Side-chain replacements in a minibinder against a Thiomicrorhabdus peptidylprolyl isomerase

The site on this peptidylprolyl isomerase from Thiomicrorhabdus posed a mixed chemical problem. Nonpolar side chains lay among glutamates and exposed backbone groups, so a binder had to cover greasy surface while giving polar neighbors suitable partners. All structures and binding effects described here were computed, and none was measured.

Target sequence: MTINRPVSVVEHLLVEHNSHIEIEFQLVLLDGTIVESTQKGETLHFTLGDGTFLPKLEEMLIGLEQGTTAKFTLLPEQAFGLSDPNNIHTMVRQEFPEELALQEGFVIGFETPTGEEVLGTVQKISEHSVLVDFNHPLADKTIIFTATIKALTPRRLSEN

Starting minibinder, 66 residues: MDLRPRAREPVPLDPEGNVYFYRLVYEDYILFLVIDRRTGRTYYFLFPRRRKGVEERMRRRYEELR

Structure prediction before any mutation:
């Protein structure tokens, strides 16, 4: 005997691959520094996979219901990676041009012996030295990703 | 590794030269860092690597936040 159950058409819409969605979101560091966000009253419109939003963050939205606010804690391994202490160098302050503004947190361009450019973040400035971190600027950071699914339209697979 | 700071100035965002940004290009995304010399604040703006017009978008968002 086959049980005939009605399919609930009003079940909650879920974010899927290729969904058209509107979200409010923010990415913040634990200290409250905003890395990226929608502004107050603004939403980000996109289709998952179209290049508008970060693929890693899009994947975290899969399965969320319309109207949901979700909060994700991304450890550094899940976010921008861990720092490698071998990428932190103490450099002679006198080698920095006088016209180059130095402040903790500044990203500065450096040249390798082969002429390649690498970017370093100033960690500490002392009388005779500058500690420069050549790791990703957000390495070792825990990121809080908060997203609210404001609108959701499923994309029909048969339409291309 | 023998690294030398470049003399090239960061790109200014303001007429008085107090705010600068850097564009950091990674495999899947672009990260802009905006440094305000007056306050020491750092702003971050993150865009997918293939998104177009990201510098203009970054400038617009910075103007809204400052």
């Amino acid at each position: 005997m086959t049980i005939n159950r009605p399919v609930s058409v009003v079940e909650h819409l879920l974010v899927e691959h290729n969904s058209h969605i509107e979200i409010e979101f923010q990415l913040v560091l634990l200290d409250g520094t905003i890395v990226e966000s929608t502004q107050k009253g603004e939403t980000l419109h996109f289709t998952l996979g179209d290049g508008t939003f970060l693929p890693k963050l899009e994947e975290m939205l899969i399965g969320l219901e319309q109207g949901t606010t979700a909060k994700f804690t991304l450890l550094p391994e899940q976010a921008f990676g861990l720092s490698d202490p071998n990428n932190i160098h103490t450099m002679v302050r006198q080698e920095f041009p006088e016209e180059l503004a130095l402040q903790e947190g500044f990203v500065i361009g450096f040249e390798t012996p082969t002429g390649e450019e690498v970017l370093g973040t100033v960690q500490k400035i002392s009388e005779h030295s500058v500690l420069v971190d050549f790791n990703h600027p957000l390495a070792d950071k825990t990121i809080i990703f908060t997203a609210t699914i404001k609108a959701l339209t499923p994309r029909r697979l048969s339409e291309n | 590794m023998d690294l030398r700071p470049r003399a090239r100035e960061p790109v200014p965002l303001d007429p008085e030269g107090n705010v600068y940004f850097y564009r950091l290009v990674y495999e899947d995304y672009i990260l802009f860092l905006v440094i305000d010399r007056r306050t020491g604040r750092t702003y971050y703006f993150l865009f997918p690597r293939r998104r177009k017009g990201v510098e203009e978008r970054m400038r617009r968002r910075y103007e809204e936040l400052r």

The starting binder met the target with an arginine-rich N-terminal loop, a sheet bearing leucines and tyrosines, and one helix. Each variant was made from, and compared with, the best design so far, called the parent.

The P5L/P10M substitutions reduced predicted affinity for the target. Binder Pro5 had rested against target Glu95, Phe96 and Phe110. Leucine kept Phe110 but traded the others for target Thr112 and Phe134, suggesting that the loop shifted without its rigid proline. Binder position 10 made no lasting contact as either residue. The parent was retained.

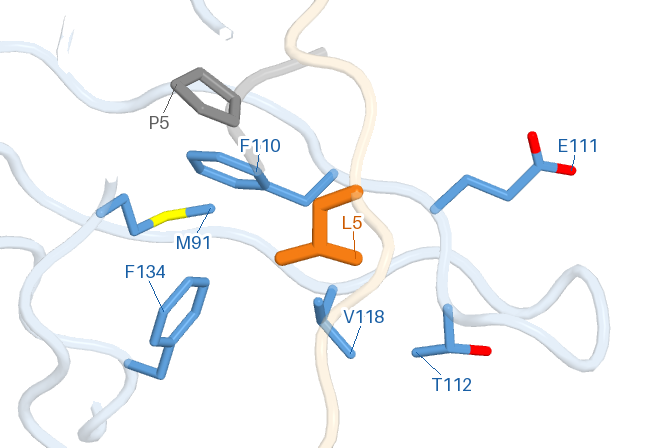
P5L near target Phe110, Thr112 and Phe134, with the old binder overlaid on the new pose; in close-ups the old side chain is gray, the new one orange and target residues blue. Here and below, any dashes link polar atoms that lie close in one sampled model; the description keeps to bonds found in a majority of the models.

The P5L/L31V variant was predicted to bind worse and was dropped. It could not be placed reliably on the target. Besides losing Pro5, the binder had a shorter side chain where its Leu31 had covered target Pro137 and Leu138, and valine may have fallen short of that surface.

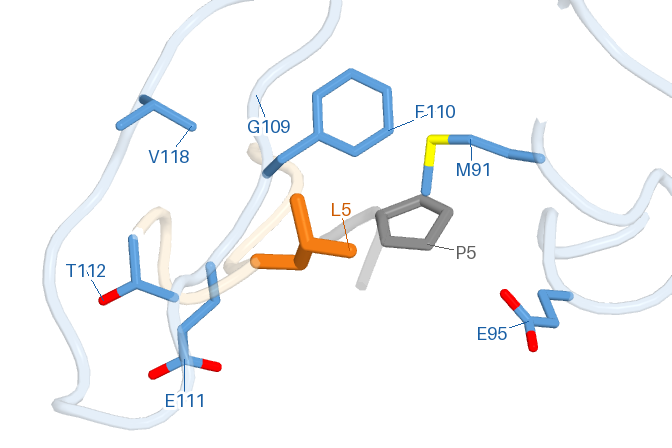
P5L overlaid on the parent's pose, near target Glu95, Phe110 and Thr112.

Modeling suggested that, upon D2R/L46E, the binder lost much of its affinity, and the parent stayed. No dependable complex emerged. Binder Asp2 had only grazed the target, whereas binder Leu46 had lain against target Leu54 and Phe80. Burying a carboxylate there would be costly, although the pairing left the cause unproven.

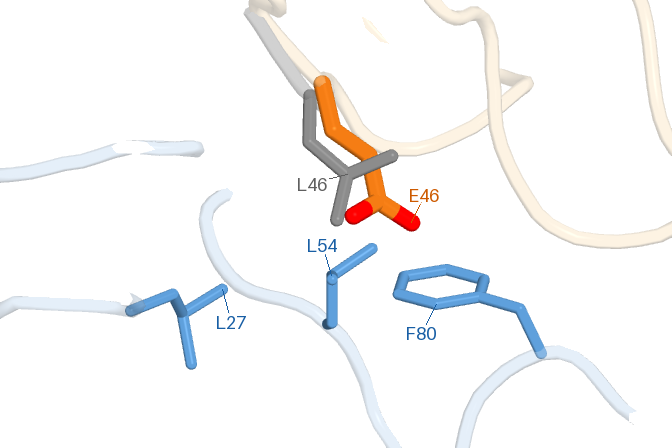
L46E overlaid on the parent's pose, near target Leu27, Leu54 and Phe80.

The Y29F/R61I substitutions sharply reduced predicted affinity and were discarded. Binder Tyr29 had touched target Phe80 and hydrogen-bonded to His136, while binder Arg61 had formed a salt bridge with target Glu36. Neither new side chain could supply those polar interactions, which may explain why the binding mode became uncertain.

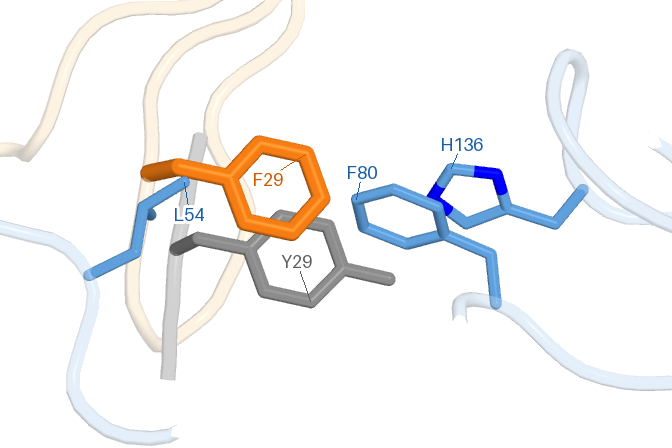
Y29F near target Leu54, Phe80 and His136.

The R8H/Y44L variant was expected to bind far worse and was dropped, with no convincing pose to inspect. Mostly neutral histidine would be a poor stand-in for binder Arg8 in its salt bridge with target Glu117. Leucine also offered less surface than binder Tyr44, which had spanned target Thr33, Val35 and Leu138.

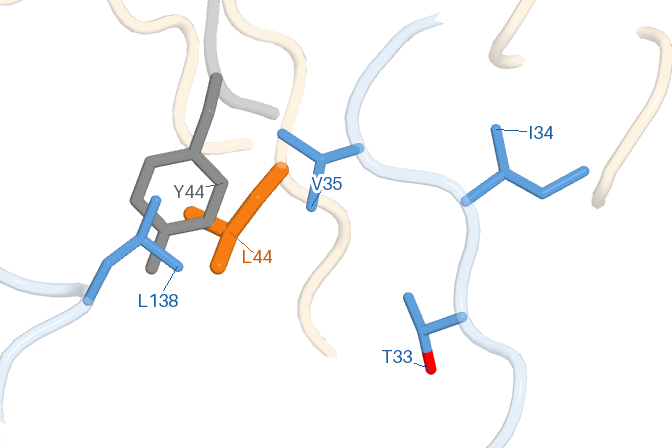
Y44L near target Thr33, Val35 and Leu138.

Modeling suggested that, upon L3I, the binder roughly retained its affinity, so the parent stayed. Binder Leu3 had nestled among target Phe110, Thr112, Val118 and Phe134. Isoleucine touched only the phenylalanines, which suggested that covering these rings mattered more than the exact shape of the aliphatic side chain.

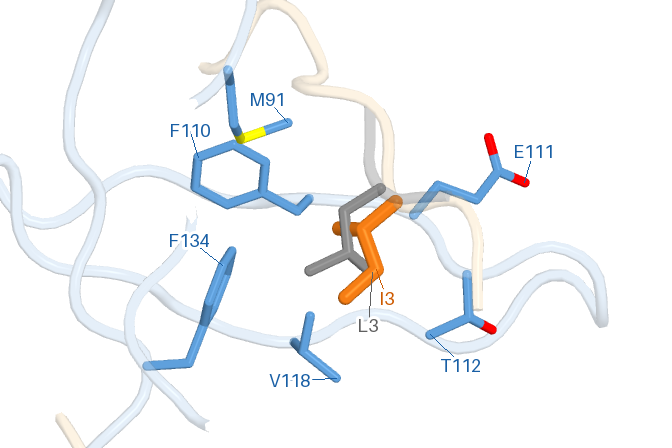
L3I near target Phe110, Thr112, Val118 and Phe134.

The L24F/Y29F substitutions greatly reduced predicted affinity and were not kept. The complex was again poorly defined. A phenyl ring may have crowded the spot where binder Leu24 met target Leu119 and Pro137, and binder position 29 again lacked its hydroxyl for target His136. Neither effect was isolated.

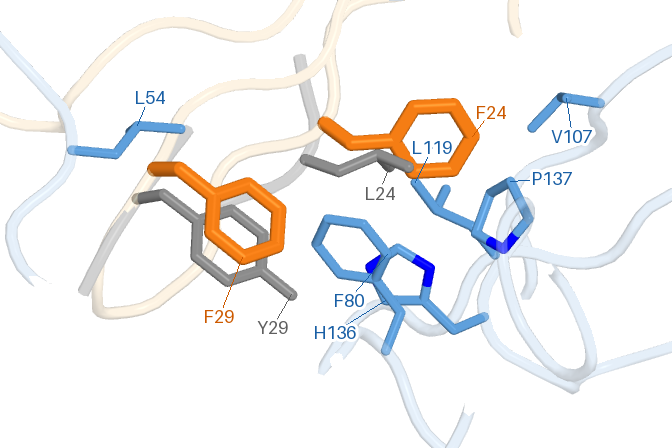
L24F/Y29F near target Phe80, Leu119, His136 and Pro137.

The L24F/L46K variant was predicted to bind far worse and was dropped. It gave no trustworthy pose. Lysine brought a charge to the binder position facing target Leu54 and Phe80, as glutamate had earlier. That patch plausibly disfavored either sign, though the larger residue at binder position 24 could also have contributed.

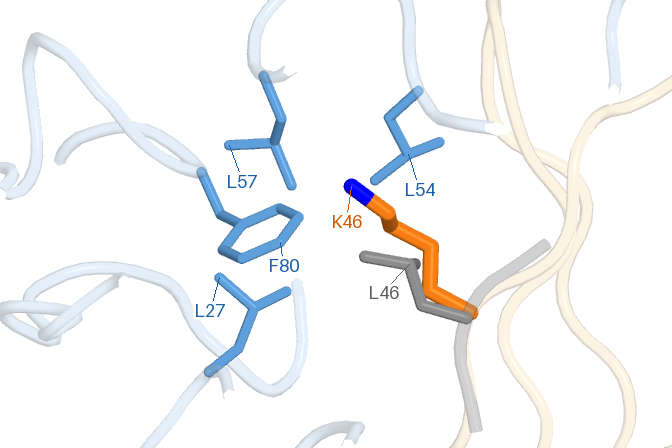
L46K overlaid on the parent's pose, near target Leu27, Leu54, Leu57 and Phe80.

Modeling suggested that, upon Y22S/R37A, the binder gained substantial affinity, and this variant became the parent. Binder Ser22 preserved the tyrosine's contact with target Val107, including a hydrogen bond to its backbone. Binder Ala37 gave up arginine's packing on target Phe106 and made a backbone hydrogen bond to target Gln103.

Binder Pro10 now reached target Phe106, and binder Tyr20 reached target Ala101. Removing bulk may have let this edge settle closer, even though binder Glu9 approached the like-charged target Glu117. Neither replacement could be credited alone.

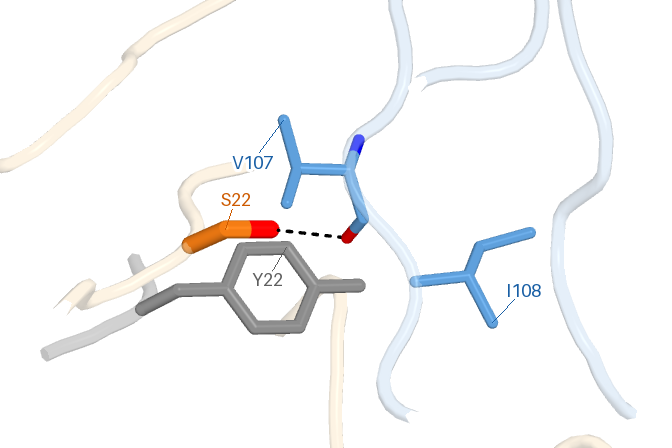
Y22S near target Val107 and Ile108.

The P5A/L46I substitutions reduced predicted affinity, and the parent was kept. Binder Ile46 preserved leucine's contacts with target Val35, Leu54 and Phe80. Binder Ala5 still touched target Phe96 and Phe110 but lost Glu95 and Pro97, and binder Ser22 lost its hydrogen bond. The contacts pointed toward the missing proline without proving it responsible.

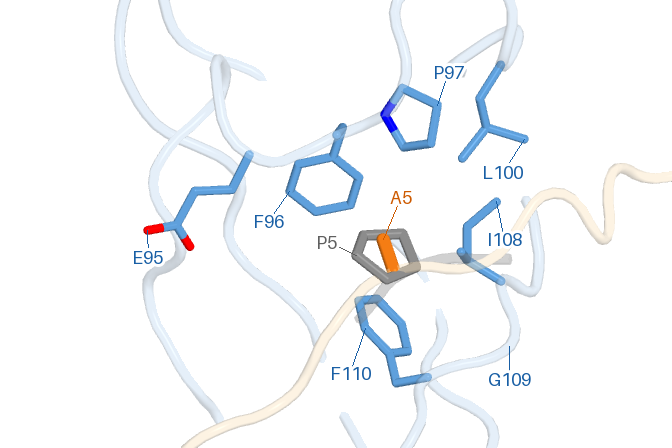
P5A near target Glu95, Phe96, Pro97 and Phe110.

The A37R/Y44L variant was expected to bind worse and was dropped. The restored binder Arg37 hydrogen-bonded to target Gln103 and lay against Phe106. Binder Leu44, however, held only target Leu138, losing Thr33 and Val35. New salt bridges from binder Arg4 and Arg51 to target Glu111 and Glu36, respectively, apparently did not compensate.

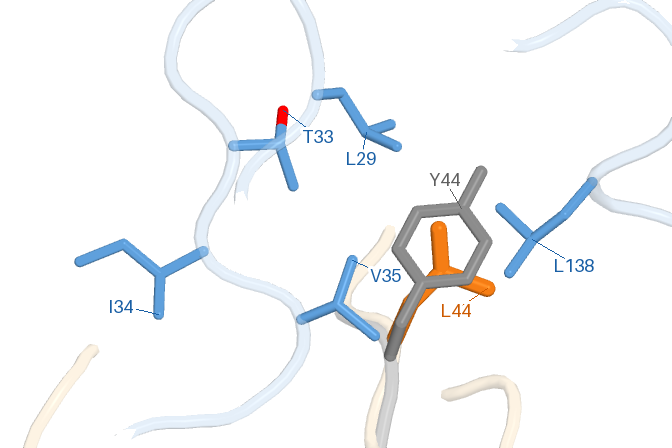
Y44L near target Thr33, Val35 and Leu138.

Modeling suggested that, upon R8L/A37R, the binder lost a great deal of affinity, so the parent remained. Binder Leu8 touched target Gly109 and Glu117 but could not form the former salt bridge. Binder Arg37 returned to target Phe106 without the bond to Gln103. Binder Leu3 also left target Thr112, Val118 and Phe134, suggesting that the N-terminal loop had loosened.

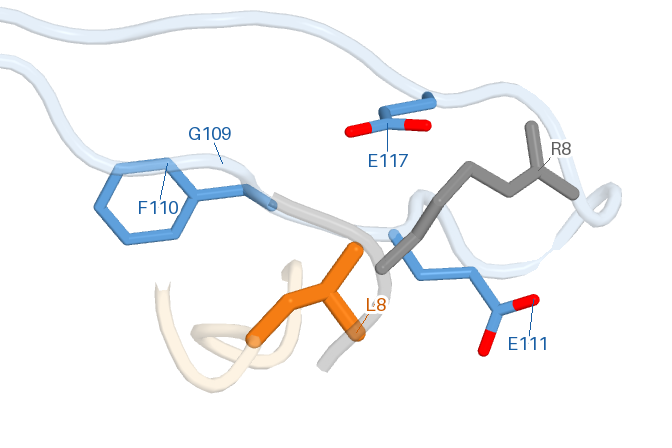
R8L near target Gly109, Glu111 and Glu117, with the old binder overlaid on the new pose.

The D2R substitution enhanced predicted affinity and was carried forward. Binder Asp2 had skimmed target Glu111, Thr112 and Pro113, whereas arginine formed a salt bridge with target Glu95. Reversing the charge plausibly suited this acidic region. The result also implicated L46E in the earlier D2R/L46E loss, although the parent had changed since then.

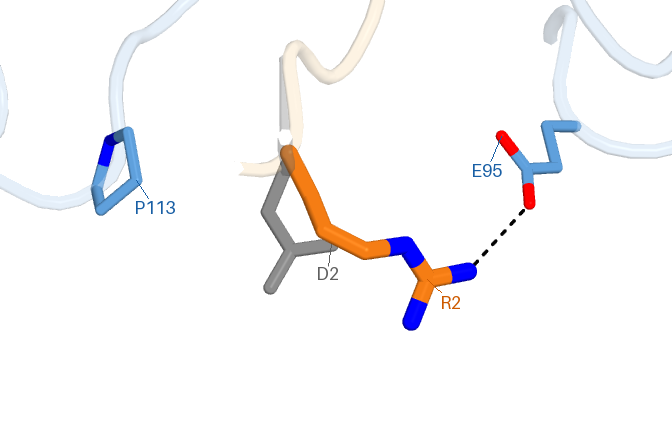
D2R near target Glu95 and Pro113.

The L24Q/I35L variant was predicted to bind worse and was dropped. Binder Leu35 preserved isoleucine's contacts with target Gly105 and Phe106. Binder Gln24 kept target Leu119 and Pro137 but lost Val107, and the hydrogen bond from binder Ser22 to that valine disappeared. An amide probably suited this nonpolar surface less well than leucine.

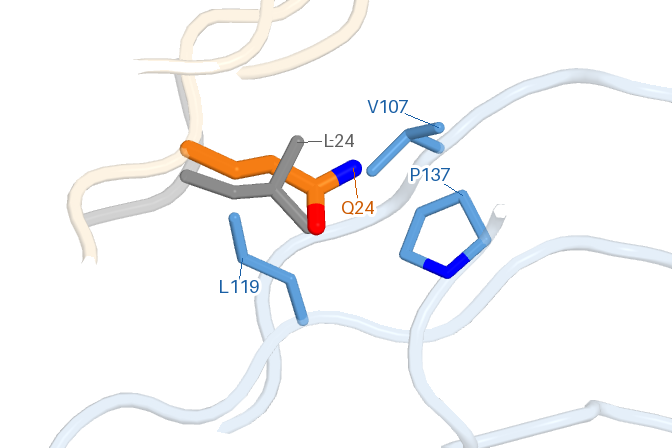
L24Q near target Val107, Leu119 and Pro137.

Modeling suggested that, upon E64S, the binder's affinity was about unchanged, and the parent stayed. Binder Glu64 had only brushed target Gln39, and serine made no persistent contact. Binder Ile35 lost touch with target Gly105 at little apparent cost. Position 64 seemed peripheral in this parent.

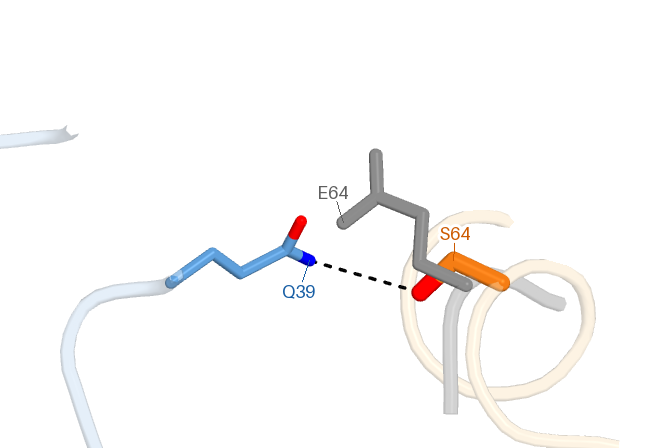
E64S near target Gln39.

The L33H/L65A substitutions enhanced predicted affinity, giving a new parent. Binder position 33 moved from target Pro137 to Val107, and alanine removed binder Leu65's glancing contact with target Gln39. Binder Glu64 now rested on Gln39 and binder Glu9 on target Leu119, while binder Pro48 left target Leu54. These small shifts did not clearly explain the gain or assign it to either replacement.

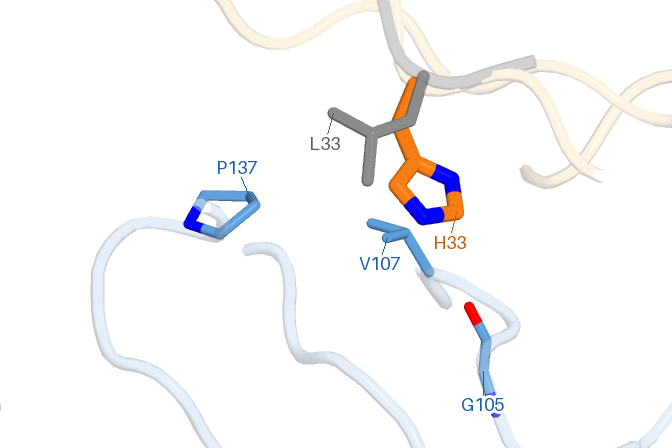
L33H near target Gly105, Val107 and Pro137.

The Y29I/R51Y variant was expected to bind worse and was dropped. Binder Tyr29 had covered target Leu54 and Phe80 while hydrogen-bonding to His136, but isoleucine only grazed them. Binder position 51 made marginal contact as either residue, so losing the tyrosine's reach and hydroxyl at position 29 seemed the likelier cause.

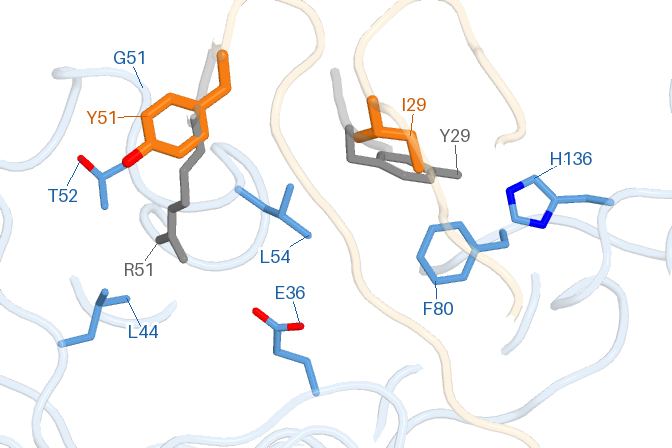
Y29I/R51Y near target Glu36, Gly51, Leu54, Phe80 and His136.

The best design overall carried D2R/Y22S/L33H/R37A/L65A. It was predicted to bind far better than the start, with a confidently modeled interface.

Final sequence: MRLRPRAREPVPLDPEGNVYFSRLVYEDYILFHVIDARTGRTYYFLFPRRRKGVEERMRRRYEEAR

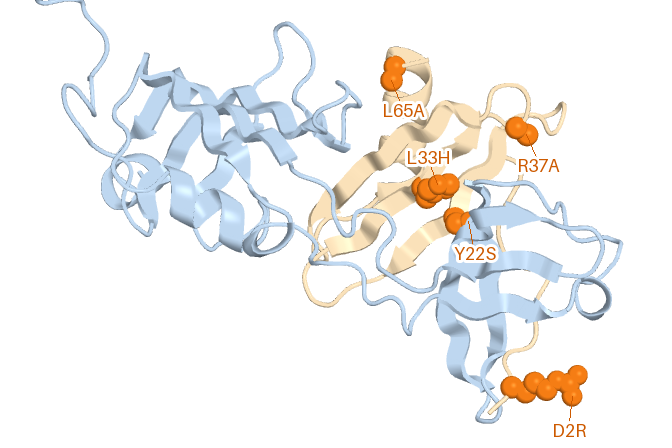
The final complex, with the target pale blue, the binder pale orange and side chains that differ from the start as orange spheres.

Along the binder's N-terminal loop, the predictions favored nonpolar anchors among positive charges. Position 3 accepted leucine or isoleucine against target Phe110 and Phe134, and every variant lacking Pro5 fared worse. Binder Arg4 and Arg6 paired their backbones with target Glu111 and Gly109. Arginine was favored at binder positions 2 and 8, although their salt bridges were absent from the final model, where binder Arg6 held target Glu117.

Across the binder's sheet, the predictions favored Leu24 against target Val107, Leu119 and Pro137, Leu31 against Pro137, and an uncharged aliphatic residue at position 46 against Val35, Leu54 and Phe80. They favored tyrosine at binder position 29, with its hydroxyl for target His136, and at 44, spanning target Thr33, Val35 and Leu138. Small residues at binder positions 22 and 37 were favored together, as was His33 with Ala65, while binder Arg61 remained paired with target Glu36.

The predictions argued against charge at binder position 46, aromatic or polar residues at 24, and removal of Pro5, Arg8 or either contact tyrosine at 29 and 44. Since those changes all came in pairs, the combined pattern was firmer than the verdict on any single position.